# Editing a nanobody against a Methylococcus conserved domain protein

Target, a conserved domain protein from Methylococcus: MTKVHVFCAALAWFTLPVHACEGLEVSGARVMESPPGASVLAGFATLRNGGDVPLVIRRADSPDFSAVEFHSLVQRDGLVRMTVDDSLTVPPHGLLVIKSGERHLMLLKPARNFHEGDWITVRLFCSSGMLEVKMPVEKGG

Starting nanobody, numbered sequentially rather than by an antibody scheme: QLQLVESGGGLVQAGGSMRLSCAASRNPVLVEYGWHRQAPGKQRELVAKIFRSMTSYADSVKGRFTISRDNTKNTVYLQMNSLKVEDTAVYYCAAYDYDYLKFYWGQGTQVTVSS

Folding the sequences together gives this model.
């Protein structure tokens, strides 16, 4: 008679926070090359919210810049005005498009010159954490 | 289409002062204005630039030149003090639009500093 000893090992699952900014997808992210010594760079992207509630991005930053600002261009009475927005809101199951003539990510005071083919890291901060976005530098066009 | 028109150039004695003006035809919201200069036989060089409240200057003009902007008049100024013969150049107003990624240039104004 063979006795079988069964050892129940407790599996400790080390779970990391699964994803900051859950439901957020970023596509078409890029930063446009500017002349040497430019005071800012302009960034563009499409933000998609796959979730059922509004997704709020409260701020952004980047290690190679002093600040990242959210800009909106608003047309009123035939005049175009720029505002610095405190946050971005992506509608449930919707999009926010950051494109020329409408919105920018403004990357202030670059620490160095950037050229086509370089990569810039931008961090987006939402209520549930942070999403890191790698943005290629592209020529305008 | 942004048009830039410089004025205020001319002949001035060394040690003197002069103010250049650049009138812009529109007020684009994301524009960096600059003054560039080109002396005979030399490459065009940036002298000063302004974006919002941020300014910067070439080392050769720091402490002598001041760039400023009057948003109500869509006008950019270059105050040039303690002028030297080597400041003799054609001075160009320039604008870079961060939304459309395009430079706009004025026609230039001659500044001649006599000894």
């Amino acid at each position: 008679m063979t006795k079988v000893h069964v050892f129940c090992a407790a599996l400790a699952w080390f779970t990391l926070p699964v994803h900051a900014c859950e439901g957020l997808e970023v596509s078409g992210a890029r930063v446009m090359e500017s002349p040497p010594g430019a005071s800012v760079l302009a960034g563009f992207a499409t933000l998609r919210n796959g979730g059922d509630v509004p997704l709020v991005i409260r701020r952004a930053d980047s290690p190679d810049f002093s600040a990242v600002e959210f800009h909106s261009l608003v047309q009123r009475d035939g005049l175009v005005r720029m505002t610095v927005d405190d946050s971005l809101t992506v509608p449930p199951h919707g999009l926010l498009v950051i494109k020329s003539g409408e919105r920018h990510l403004m990357l202030l005071k670059p620490a160095r010159n950037f050229h086509e083919g370089d990569w810039i890291t931008v961090r987006l901060f939402c209520s549930s954490g942070m999403l890191e976005v790698k943005m290629p530098v592209e020529k305008g066009g | 289409q942004l048009q830039l028109v410089e004025s205020g150039g001319g002949l001035v004695q060394a040690g003197g002062s002069m103010r250049l003006s650049c009138a812009a035809s529109r007020n684009p919201v994301l524009v960096e204005y600059g003054w560039h200069r080109q002396a005979p036989g030399k490459q065009r060089e940036l002298v000063a630039k302004i974006f919002r409240s941020m300014t910067s200057y070439a080392d050769s003009v720091k402490g002598r030149f001041t760039i400023s902007r009057d948003n109500t008049k869509n006008t950019v100024y270059l105050q040039m003090n303690s002028l030297k013969v080597e400041d003799t150049a054609v001075y160009y107003c320039a604008a870079y639009d961060y939304d459309y990624l395009k430079f706009y240039w004025g026609q230039g104004t001659q500044v001649t500093v006599s000894s």

All structures and effects described here were computed, not measured by experiment.

## 1. T55->I

In this step, T55->I rendered the binder stickier toward the target, as modelled. Neither side chain at this CDR2 position made a lasting target contact, but the neighbouring binder residue M54 gained packing against target S39, so the benefit may have been indirect. This design became the parent.

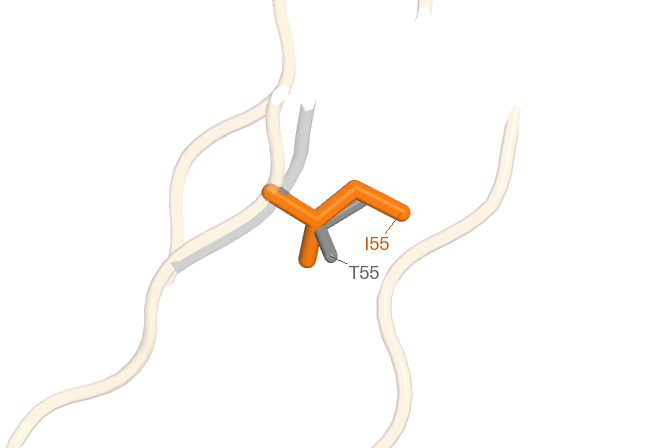
T55->I, with the old side chain gray and the new one orange; target residues, blue in close-ups, are too distant to appear. In every panel, a dashed line is a polar contact in that particular model; the text counts only contacts that most of the models share.

## 2. R52->S

With R52->S, predicted binding deteriorated versus the parent. In CDR2, R52 had formed a salt bridge with target E69. The short, neutral serine found no stable partner, and the missing charge pair probably explained the loss. R52 stayed.

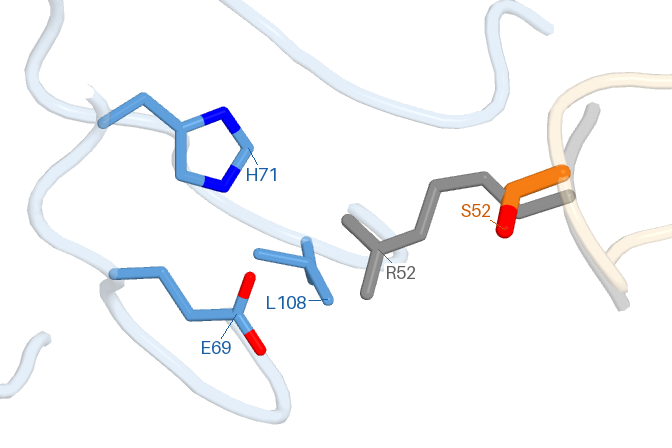
R52->S with target E69, H71 and L108.

## 3. E32->M/D99->L

E32->M/D99->L was worth a look, because it greatly impaired predicted binding. E32 in CDR1 had hydrogen-bonded to target S39, and D99 in CDR3 to target S100, G101 and H104. With both carboxylates replaced by hydrophobic groups, the binder could not be placed reliably. Lost polar bonds were a likely cause, though neither edit could be blamed alone. Both were dropped.

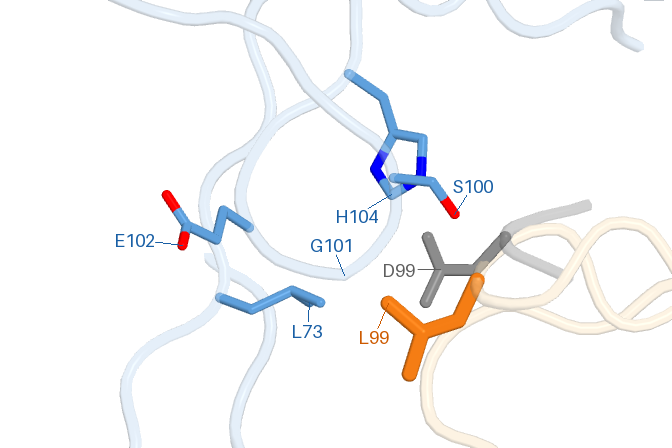
D99->L with target L73, S100, G101, E102 and H104.

## 4. E32->T

E32->T left the binder far less sticky in the prediction. Threonine, presumably too short, lost glutamate's hydrogen bonds to the side chain and backbone of target S39. Binder K49 and Y98 also lost their bonds to that serine, suggesting that E32 supported a wider network. The parent kept E32.

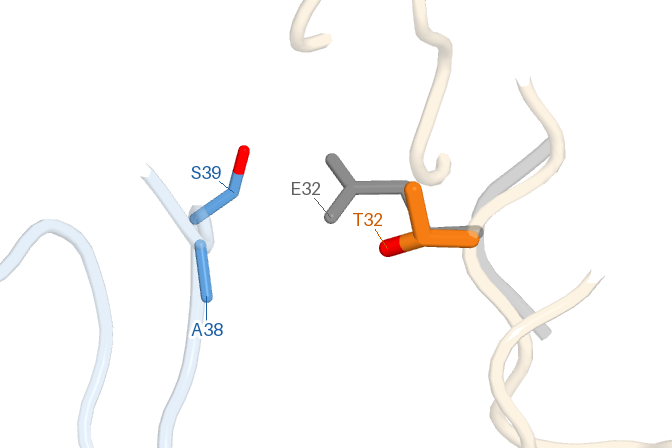
E32->T with target A38 and S39.

## 5. F103->Y

With F103->Y, computed binding held steady versus the parent. Either ring at this CDR3 position rested against target P35. Binder Y96 gained a hydrogen bond to the backbone of target E33, without evident benefit, and the edit was not kept.

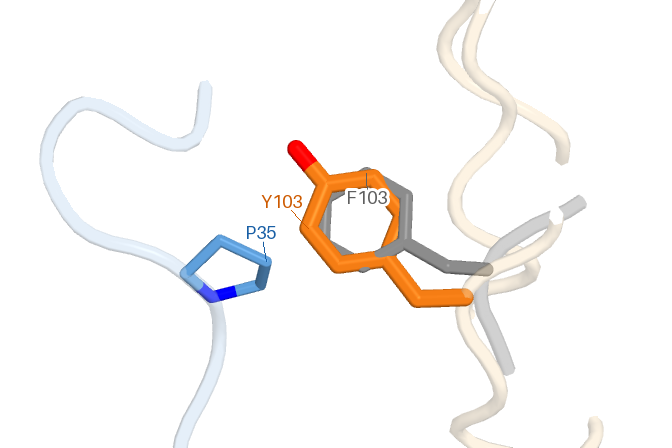
F103->Y with target P35.

## 6. Y96->F

Y96->F deserved a look, because it hardly moved predicted binding. This CDR3 ring still lay against target S34 and P35, so its hydroxyl appeared dispensable. Binder D99 lost its hydrogen bonds to target S100 at no apparent net cost. The parent was unchanged.

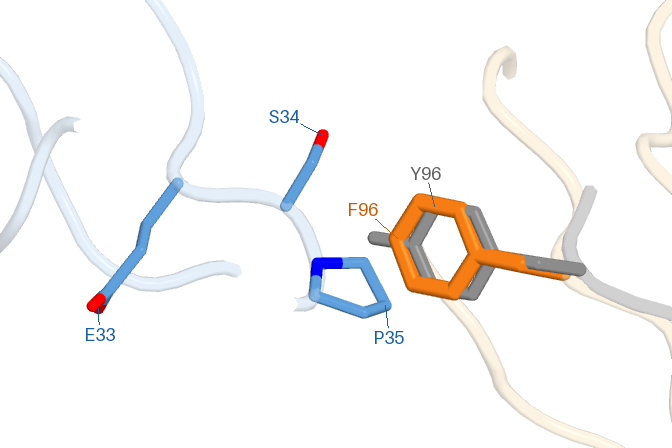
Y96->F with target E33, S34 and P35.

## 7. F51->M

Here, F51->M made the modelled binder less sticky. The CDR2 phenylalanine had touched target S39 and V40, whereas methionine reached only V40. Binder K49 also lost its bond to target S39, and binder Y96 its contact with target S34. A rigid ring perhaps supported this region better than a flexible chain. F51 was retained.

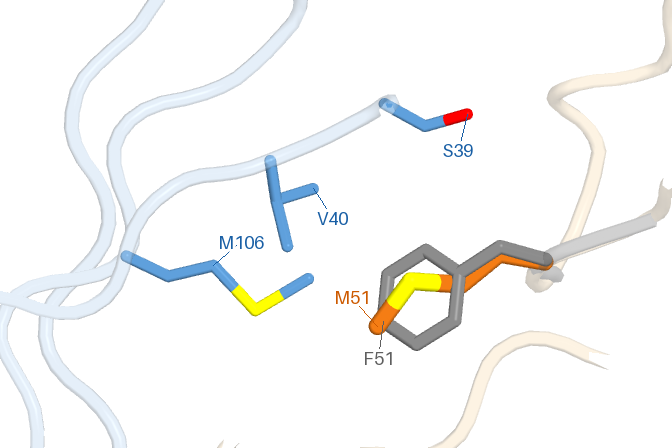
F51->M with target S39, V40 and M106.

## 8. Y98->D

With Y98->D, predicted binding deteriorated sharply. Y98 in CDR3 had nestled against target A38, V40 and M106 while hydrogen-bonding to the backbone of target S39. Aspartate gave no trustworthy arrangement of the complex, plausibly because a small, charged group suited that hydrophobic patch poorly. The edit was discarded.

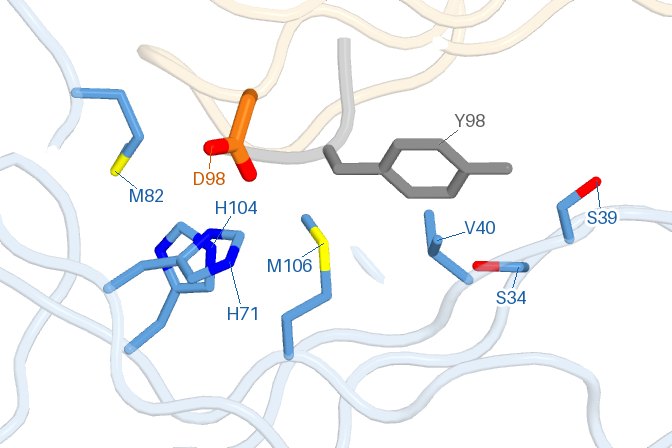
Y98->D with target residues including S39, V40 and M106.

## 9. Y98->S

Y98->S merited attention, because it severely impaired computed binding. Again, the binder's placement was uncertain. Since serine is neutral, charge alone could not explain both results, and the loss of nonpolar bulk against target V40 and M106 was the likelier common cause. Y98 stayed.

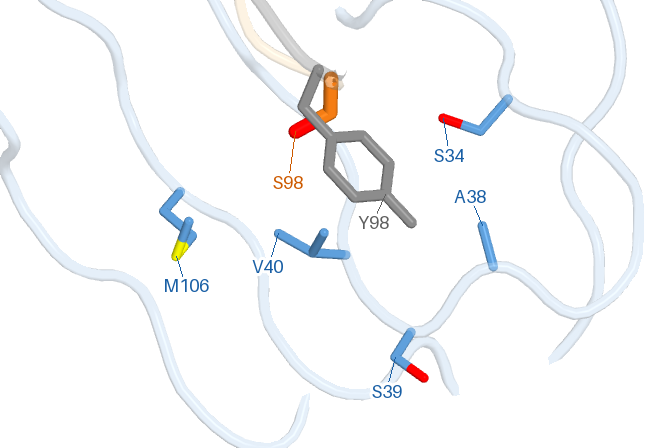
Y98->S with target S34, A38, S39, V40 and M106.

## 10. Y100->E

In this step, Y100->E was predicted to make the binder stickier. The CDR3 tyrosine had only grazed target S100, and glutamate made no persistent contact. Binder E32 gained packing against target S39, but the contacts did not clearly explain the improvement. The edit joined T55->I in the parent.

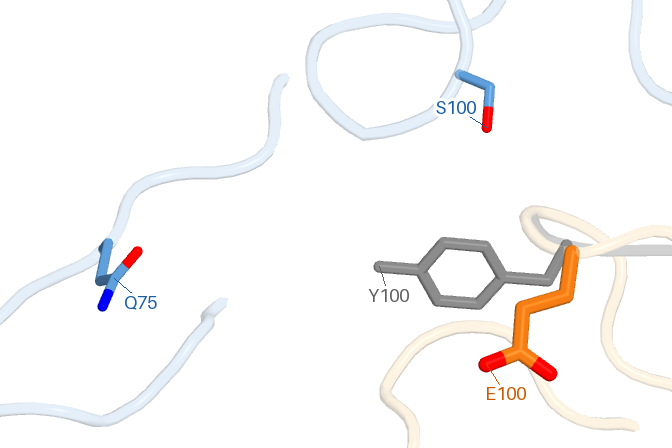
Y100->E with target Q75 and S100.

## 11. V29->F/R52->L

With V29->F/R52->L, modelled binding fell far below the parent's. In CDR1, phenylalanine kept valine's contact with target V80 and added target L73. Binder L52, however, only brushed target H71 and M82, giving up the salt bridge to E69, and binder K49 lost its bond to target S39. The missing bridge probably contributed, as in step 2, while the effect of V29->F alone remained unknown. Neither edit was kept.

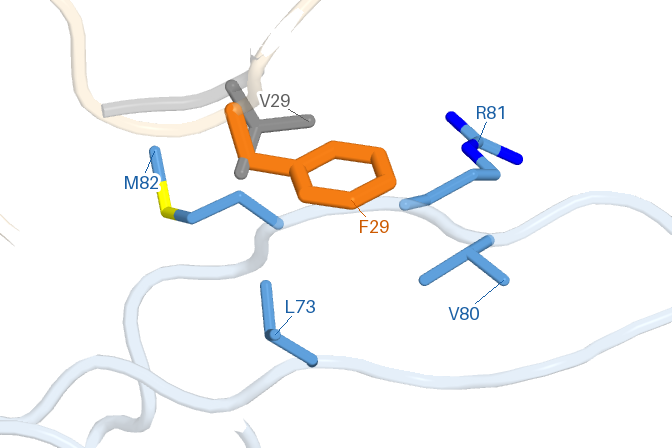
V29->F with target L73, V80, R81 and M82.

## 12. D99->T

D99->T was worth examining, because it greatly weakened predicted binding. Threonine touched target L73 and kept a backbone hydrogen bond to target S100, but lost aspartate's bonds to target G101 and H104. Binder Y98 also shifted its hydrogen bond from the backbone of target S39 to that of V40. This polar site seemed to prefer a carboxylate, which can accept several hydrogen bonds at once. D99 remained.

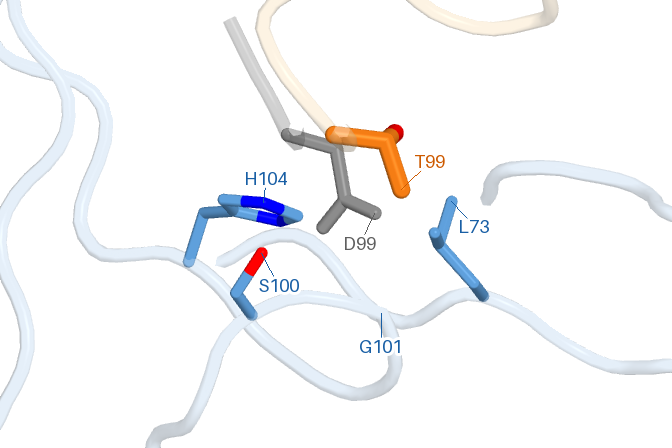
D99->T with target L73, S100, G101 and H104.

## 13. R52->Y/Y98->I

R52->Y/Y98->I rendered the binder less sticky in the model. Binder Y52 leaned on target M82 instead of pairing with E69. Binder I98 still covered target V40 and M106 but lacked tyrosine's contacts with target A38 and S39. The decline was milder than with aspartate or serine at position 98, suggesting that hydrophobic bulk preserved part of tyrosine's role, although the second edit blurred the comparison. The parent stood.

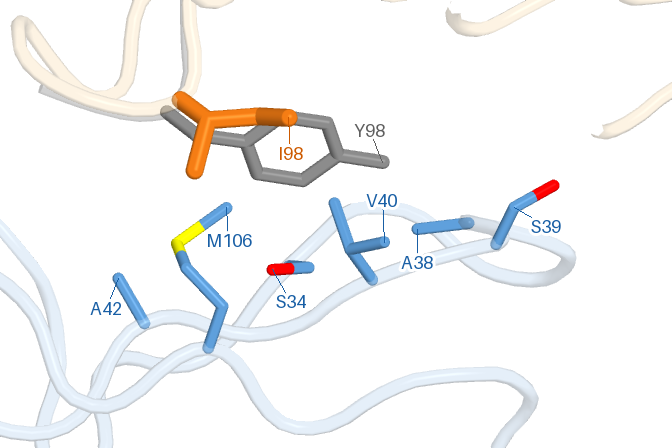
Y98->I with target residues including A38, S39, V40 and M106.

## 14. E32->Y/K49->H

With E32->Y/K49->H, computed binding deteriorated steeply. Binder Y32 settled against target P35 and A38. In CDR2, H49 kept lysine's bond to the backbone of target G37 and touched target A38 and S39. Yet both positions, along with binder Y98, lost their hydrogen bonds to target S39. Extra packing apparently could not replace that network, and both edits were set aside.

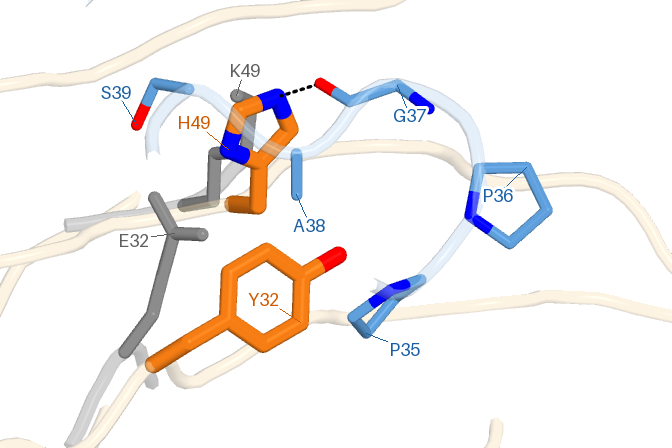
E32->Y/K49->H with target P35, P36, G37, A38 and S39.

## 15. Y96->Q

Y96->Q deserved attention, because it strongly impaired predicted binding. Glutamine still touched target P35, but binder Y98 lost its contacts with target A38 and S39, and binder D99 its packing against target S100. Since phenylalanine had been tolerated, an aromatic ring here may have helped hold CDR3 in position. Y96 was retained.

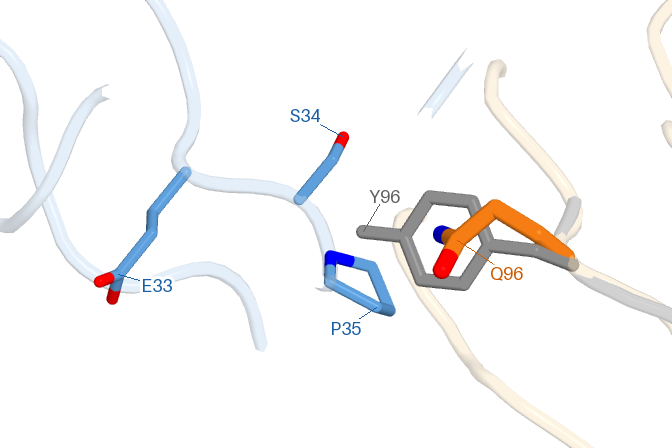
Y96->Q with target E33, S34 and P35.

## 16. P28->V/L101->F

In this step, P28->V/L101->F made the modelled binder stickier. In CDR3, phenylalanine kept leucine's contacts with target M32 and G140 and extended to target A42 and F44, plausibly filling this hydrophobic patch more fully. Position 28 in CDR1 had no regular target contact before or after. Nearby, however, binder N27 gained packing against target L79 and a bond to the backbone of target V80, while binder L30 reached target L73. Either edit could have contributed, and both entered the parent.

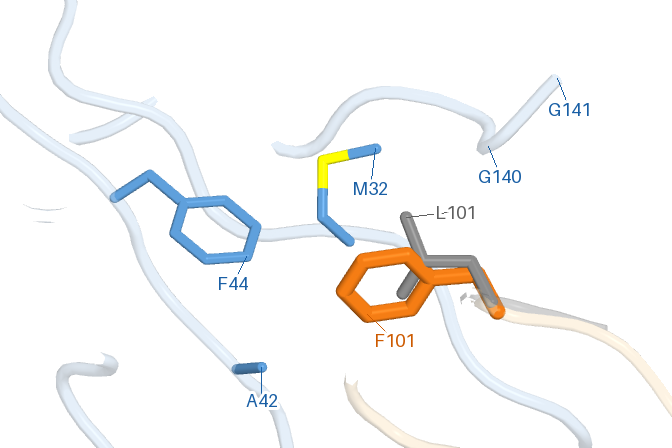
L101->F with target M32, A42, F44, G140 and G141.

## 17. F101->Y

With F101->Y, predicted binding declined versus the parent. Tyrosine retained contacts with target M32, F44 and G140 but lost A42, while binder M54 gained a contact with target L108. The added hydroxyl probably fitted this nonpolar patch poorly. F101 stayed.

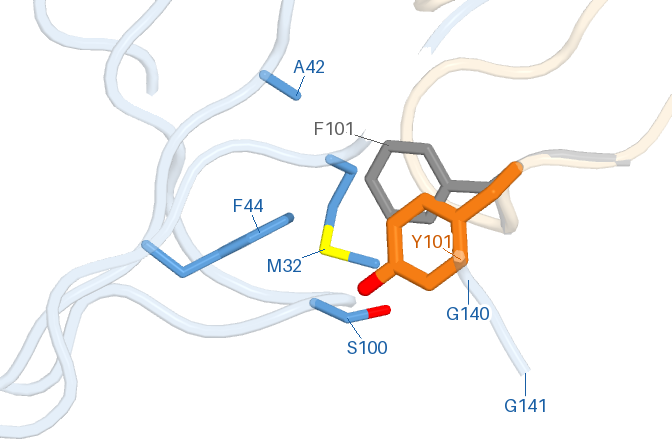
F101->Y with target residues including M32, A42, F44 and G140.

## What the target wanted

The best design came from step 16, carried P28->V/T55->I/Y100->E/L101->F, and was predicted to bind far better than the starting nanobody.

Final sequence: QLQLVESGGGLVQAGGSMRLSCAASRNVVLVEYGWHRQAPGKQRELVAKIFRSMISYADSVKGRFTISRDNTKNTVYLQMNSLKVEDTAVYYCAAYDYDEFKFYWGQGTQVTVSS

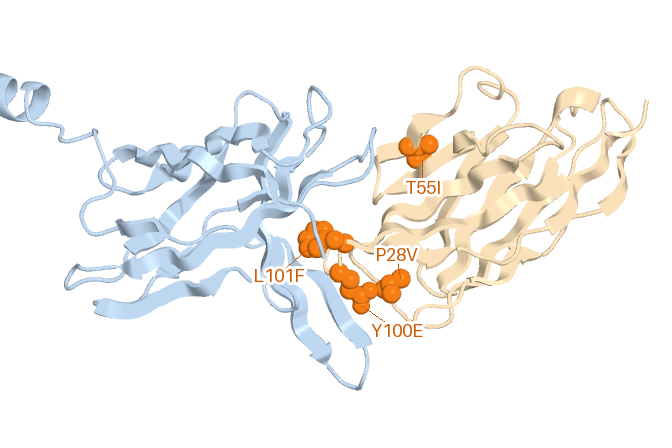
The final complex, with the target pale blue, the binder pale orange and the side chains changed from the start as orange spheres.

The predictions favored preserving the binder's polar anchors: E32 and K49 at the target's G37–S39 loop, R52 opposite target E69, and D99 beside target G101 and H104. Around these, they favored aromatic side chains: binder F51 on target V40, binder Y98 across target A38, V40 and M106, and binder F101 against target M32, A42 and F44. Either phenylalanine or tyrosine served at binder positions 96 and 103, next to target P35.

They disfavored trading polar anchors for packing, placing small polar residues at binder position 98, removing the ring at 51 or 96, and adding a hydroxyl at 101. Every predicted gain left the anchors in place and included an edit at a binder position with little or no direct contact, giving V28, I55 and E100.